Q: What is the target?

A: AmpD, a bacterial 1,6-anhydro-N-acetylmuramyl-L-alanine amidase involved in recycling cell-wall fragments.

Target sequence: MLLENGWLSDITHTPSPHYDGRPNNEVPSLLVIHNISLPPGEFGGPYIDQLFTATLDPTAHPYFADISHLRVAAHCLIRRDGQTTQYVSFDERAWHAGVSVFEGRERCNDFSIGIELEGTDTLPFTTEQYHALAAITHLLMRDYPITPSRITGHSDIAPGRKTDPGPAFDWDGYHRLLQENWTENKGSLDQ

Q: And the site?

A: It spans target residues Y63, A65, D66, I67 and N109 in helices, and H69, L70, R71, W95, A97, G98, V99, E106, R107 and P159 through K162 in loops. All structures and binding outcomes here are computed predictions, not measurements.

Q: Our first reference is a 65-residue helical minibinder with no reliable pose, and every substitution is in the binder.

Starting sequence: SPRRIFRILSRFLNHEELELMQDFLMRFERGESPEELLKFMEKNLRRFNPRFRRIMFQFYRELIK

Step one is R3N, in helix 1, with no known contacts to lose. Does it raise, lower or preserve predicted binding?

A: It lowers it. Neither version docks convincingly, so contacts cannot say why.

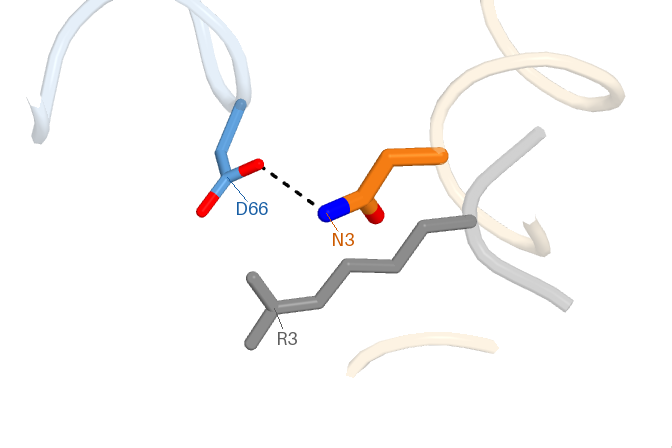
R3N near target D66, with the old side chain gray, the new one orange and target residues blue. Throughout, dashed lines are the polar contacts of just the one model drawn; the description keeps to bonds found in a majority of the models.

Q: If we make E19Q, in helix 2 of that same undocked binder, do we lose affinity?

A: Yes, predicted affinity falls. An acid is gone, but there is still no dependable pose to interpret.

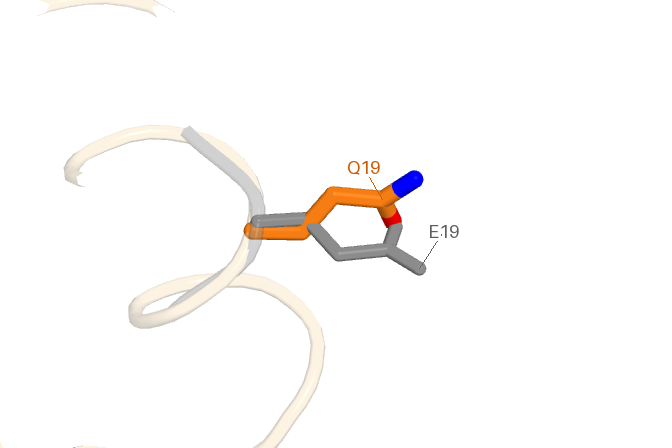
E19Q, with the old binder laid onto the new pose and no target residue close enough to draw.

Q: Assume Q22F, also in helix 2, where the glutamine has no established partner. Is binding predicted to drop?

A: No, it is predicted to rise, and this becomes the reference. A pose emerges with F22 against the target's D66, I67 and L70. The ring probably anchors the helix by covering nonpolar surface.

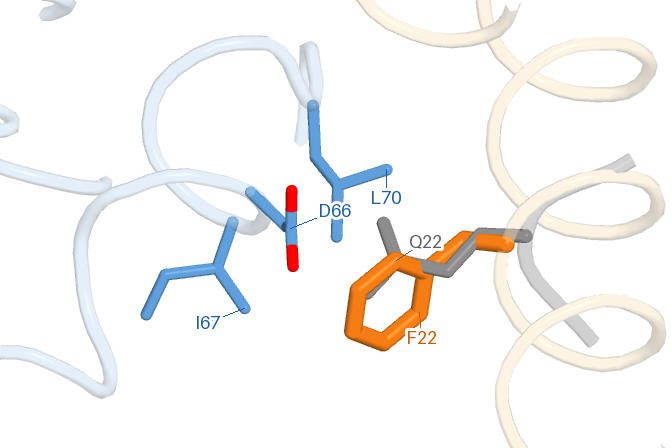
Q22F with target D66, I67 and L70.

Q: Loop residue L13 hydrogen-bonds through its backbone to target R71. Does L13N weaken or strengthen the grip?

A: It weakens the modelled grip sharply, and the pose becomes uncertain. Asparagine could make the same backbone bond, so that contact doesn't explain the loss.

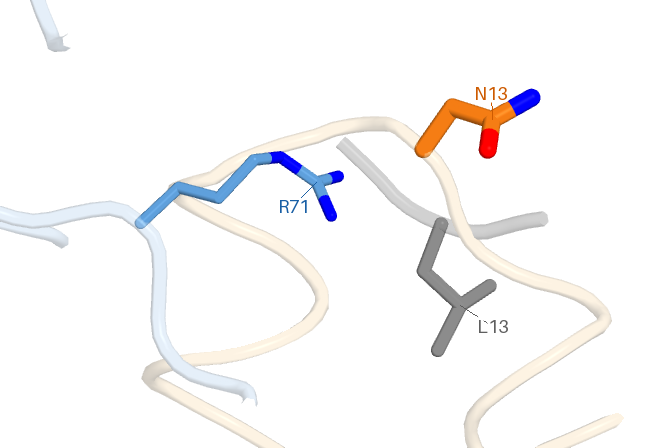
L13N laid onto the earlier pose, beside target R71.

Q: Next is F6Y/E19D/R47Q. F6, in helix 1, rests on target D66; E19 pairs with target R161 and K162; loop residue R47 lies against the like-charged target R107. Where does the variant land relative to the reference?

A: Far above it in the predictions, and all three carry forward. Y6 hydrogen-bonds to the target's D66 backbone and packs against D66 and H69, while D19 keeps the R161 salt bridge. Q47 touches target V99 and R107, bonding to the latter through its own backbone, and binder N44 also reaches V99. An added hydrogen bond and relief of charge repulsion may both help, but no substitution is isolated.

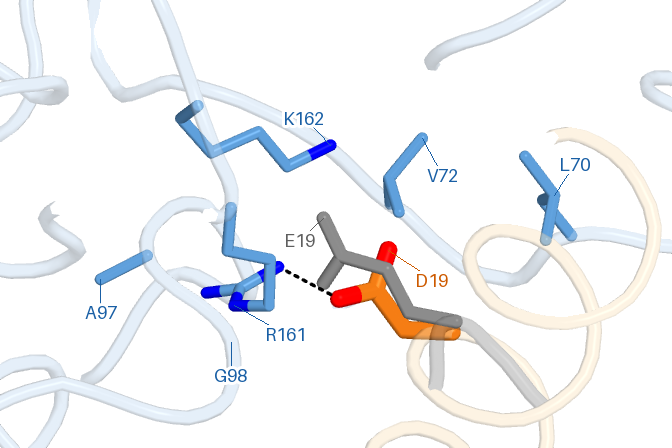
E19D with nearby target residues, including G98, R161 and K162.

Q: E16, in helix 2, forms a salt bridge with target R107. Does E16K raise, lower or preserve binding?

A: It lowers predicted binding greatly, leaving no trustworthy pose. Reversing the charge likely turns attraction to R107 into repulsion.

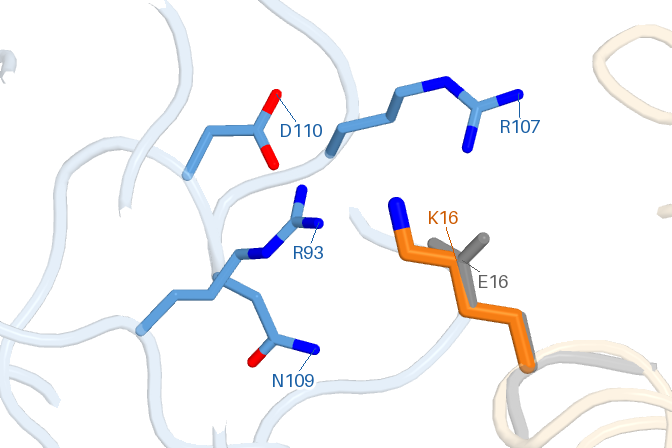
E16K laid onto the earlier pose, near target R93, R107, N109 and D110.

Q: Loop residue F48 sits on target V99. If we make F48W, do we lose affinity?

A: Yes, predicted affinity falls steeply. W48 still touches V99, but binder N44 and Q47 leave it, and Q47 gives up its backbone bond to target R107 while meeting E106. The larger ring probably displaces its neighbours.

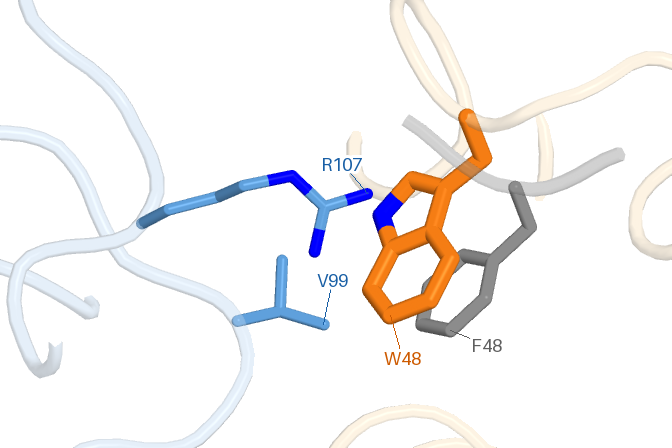
F48W with target V99 and R107.

Q: Assume D19E/F22L/K43D. D19 pairs with target R161, F22 covers target D66, I67 and L70, and K43, in helix 3, hydrogen-bonds to the target's P159 backbone. Is binding predicted to drop?

A: Yes, a long way. E19 switches to target K162, L22 keeps the same neighbours, D43 has no lasting contact, and binder Q47 stops packing against target R107. Aspartate cannot donate lysine's hydrogen bond, which may matter, though any of the three could contribute.

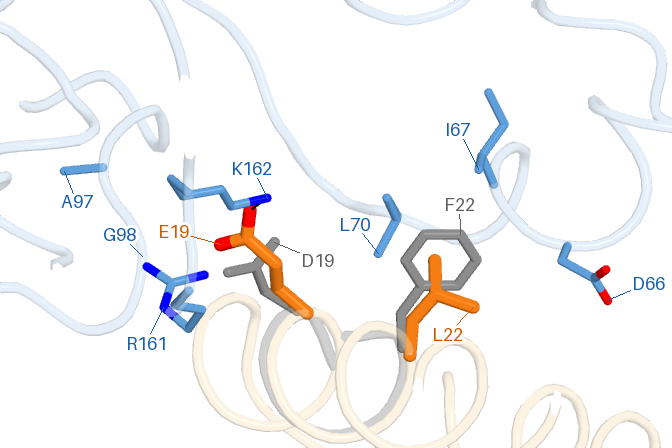
D19E and F22L with target residues including I67, L70, R161 and K162.

Q: Y6 engages target D66 and H69, R27 in helix 2 bonds to the target's G160 backbone, and Q47 contacts target V99 and R107. Does Y6M/R27Q/Q47S weaken or strengthen the grip?

A: It weakens it in the model. Q27 preserves the G160 bond, but M6 only grazes D66 and H69, and S47 merely brushes target E106. The thinner contact at 6 and 47 is a plausible cause.

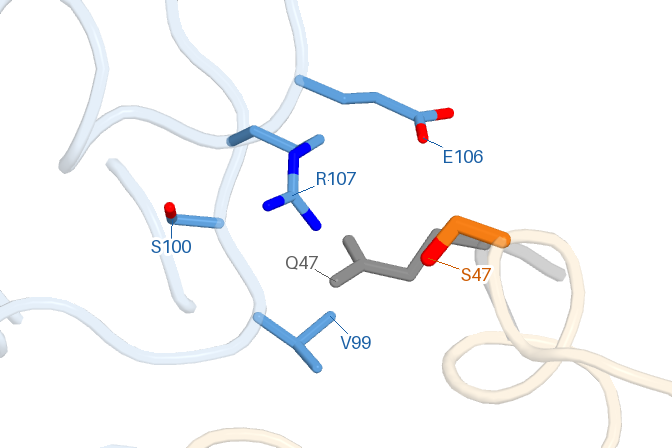
Q47S with target V99, S100, E106 and R107.

Q: Where does D19Q land, given D19's salt bridge to target R161?

A: Far below the reference in predicted binding, with no settled pose. Glutamine also does worse than glutamate in the starting binder, suggesting that this spot needs a negative charge.

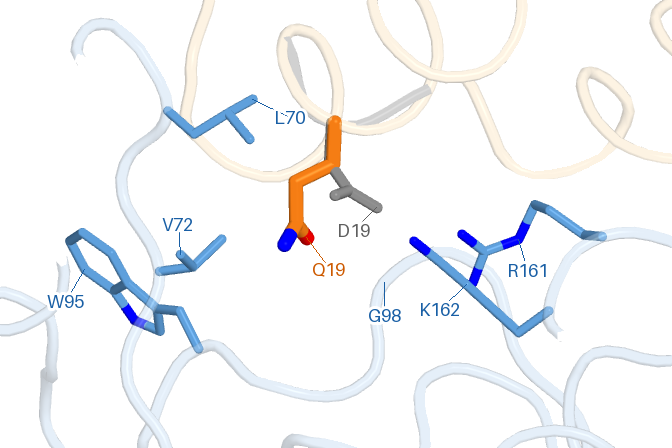
D19Q laid onto the earlier pose, near target W95, R161 and K162.

Q: Y6 bonds to the target's D66 backbone and lies against H69. Does Y6R raise, lower or preserve binding?

A: It lowers predicted binding severely, and docking becomes unreliable. Together with the methionine variant, this hints that a flexible chain replaces the ring poorly.

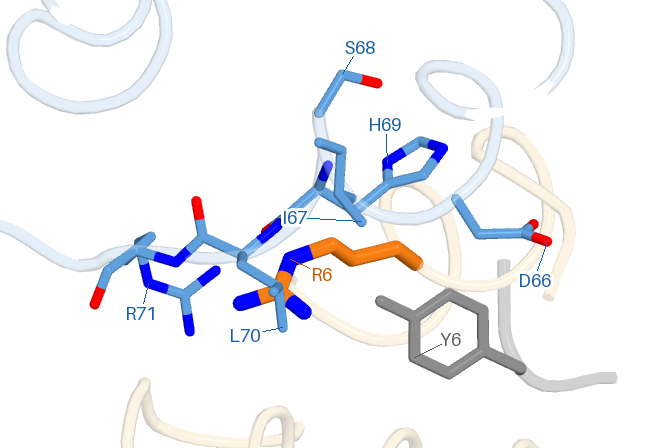
Y6R laid onto the earlier pose, near target D66, H69 and R71.

Q: L20, in helix 2, touches target V99. If we make L20Q, do we lose affinity?

A: Yes, the predicted loss is large, and no clear pose remains. A polar amide may suit valine poorly, or disturb the binder's own packing.

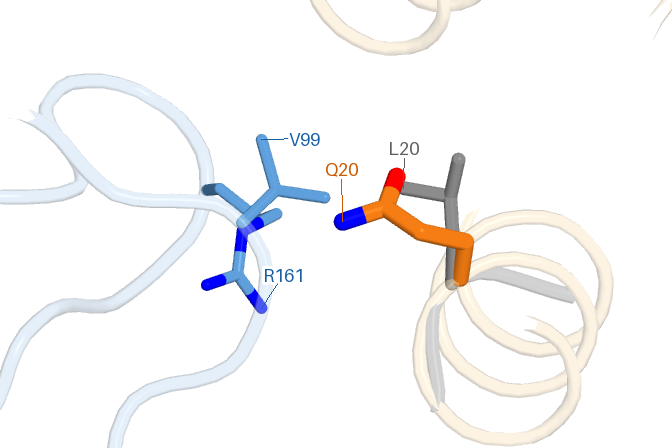
L20Q laid onto the earlier pose, with target V99 and R161.

Q: Assume R3V/L18I/L20M. R3 pairs with target D66, L18 in helix 2 leans on target H69 and L70, and L20 meets V99. Is binding predicted to drop?

A: Yes, heavily, and the binder docks differently. V3 lies against target W182, T183 and K186, I18 skims target Q179, and M20 finds no consistent partner. Losing the salt bridge may contribute, but the three effects cannot be separated.

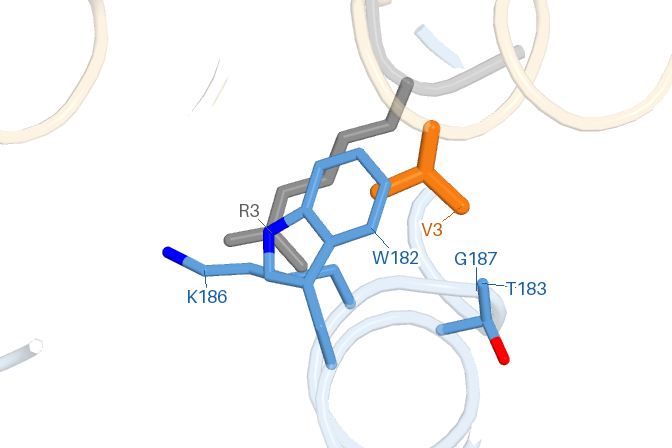
R3V, with the old binder laid onto the new pose, near target W182, T183 and K186.

Q: Does L18Q alone, at that contact with target H69 and L70, weaken or strengthen the grip?

A: It strengthens the predicted grip and becomes the reference. Q18 stays against L70 and hydrogen-bonds to the target's R71 backbone. Binder S10 now bonds to H69, R11 packs against H69, and H15 meets R71, while L20 leaves target V99 and F22 leaves D66 and L70. The amide seems to satisfy exposed backbone, reseating the binder along this loop.

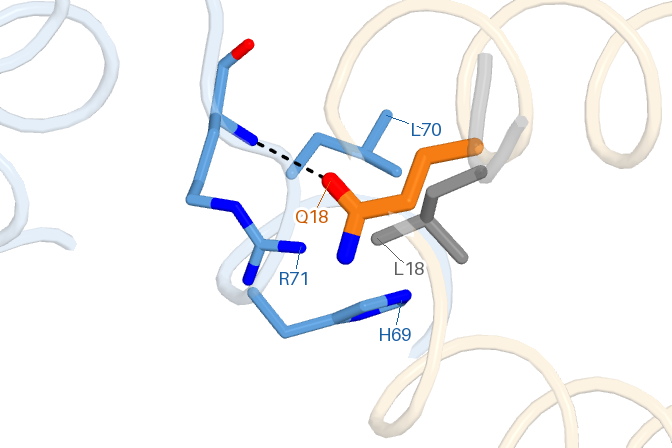
L18Q with target H69, L70 and R71.

Q: I64, in helix 4, has no persistent target contact. Where does I64T land?

A: On par in the predictions, so the reference stays. T64 makes no lasting contact either, which likely explains the tolerance.

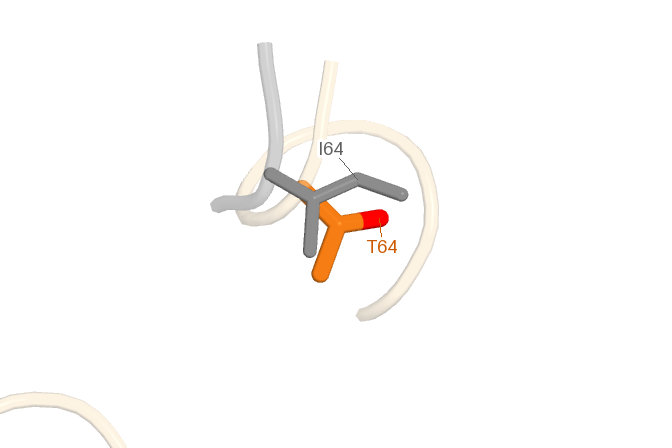
I64T, with no target residue close enough to draw.

Q: L13 has its backbone bond to target R71, loop residue R46 pairs with target E106, and R51 in helix 4 has no regular partner. Does L13G/R46K/R51K raise, lower or preserve binding?

A: It roughly preserves predicted binding and is not carried forward. G13 keeps the bond, and neither lysine holds a contact. Binder Q18 gains a bond to the target's H69 backbone, while S10 stops packing against H69. Leucine at 13 and the E106 salt bridge both look dispensable here, though effects may offset each other.

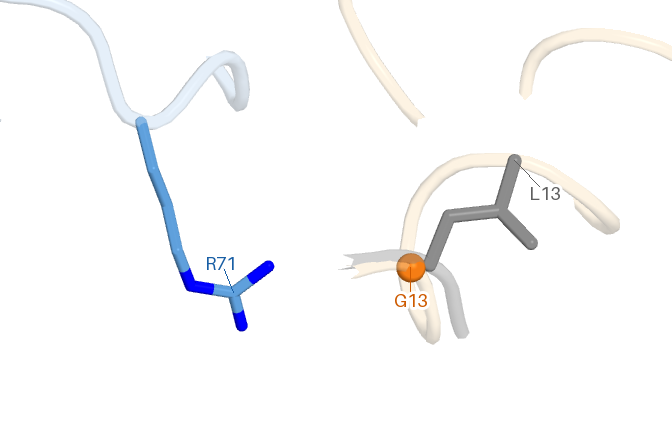
L13G with target R71.

Q: H15, in helix 2, rests on target R71 and W95; Q18 engages target L70 and R71; F22 now covers target Y63 and I67. If we make H15Y/Q18L/F22Q, do we lose affinity?

A: Yes, predicted affinity plunges. Y15 keeps only W95, L18 returns to target H69 and L70, and Q22 touches L70 and bonds to the target's D66 backbone. Binder L20 regains target V99 and Q47 its backbone bond to R107, but Y6 loses D66 and S10 its bond to H69. Undoing two previously favorable substitutions probably accounts for much of this, leaving the effect of H15Y unclear.

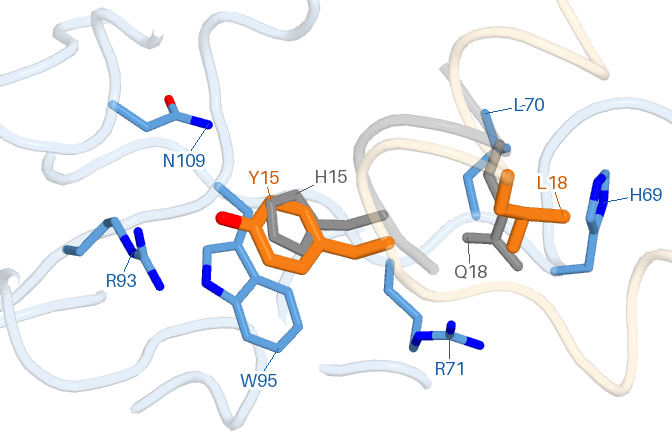
H15Y and Q18L with target residues including H69, L70, R71 and W95.

Q: Which design is best overall?

A: The one carrying F6Y/L18Q/E19D/Q22F/R47Q, with a confidently modelled interface and far better predicted binding than the start.

Final sequence: SPRRIYRILSRFLNHEEQDLMFDFLMRFERGESPEELLKFMEKNLRQFNPRFRRIMFQFYRELIK

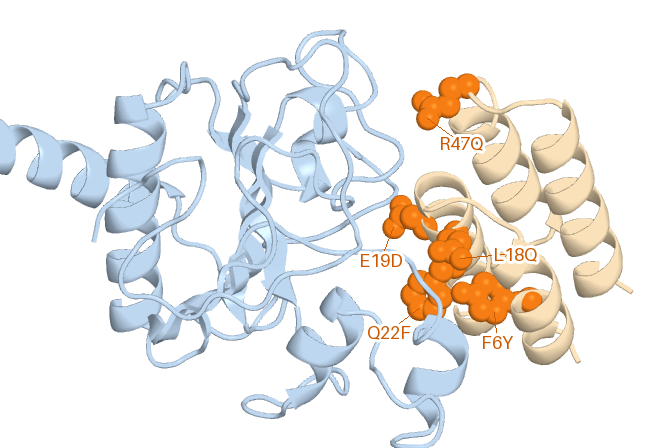
The final complex, target pale blue and binder pale orange, with side chains that differ from the start as orange spheres.

Q: What does this target want from a binder?

A: The predictions favor aromatic rings at binder positions 22, against target Y63 and I67, and 6, against D66 and H69, with an amide at 18 to bond to the R71 backbone. They favor acids facing the target's R161 and K162, supplied by binder D19 and D23, although D23 is never varied.

Binder R3 and R7 pair with target D66, R27 and K43 donate hydrogen bonds to the target backbone at G160 and P159, and Q47 and F48 cover target V99. Most of these roles rest on modelled contacts or combined substitutions, so they are less certain.

The predictions argue against neutralizing 19, a positive charge at 16, arginine at 6, asparagine at 13, glutamine at 20 and a ring larger than phenylalanine at 48.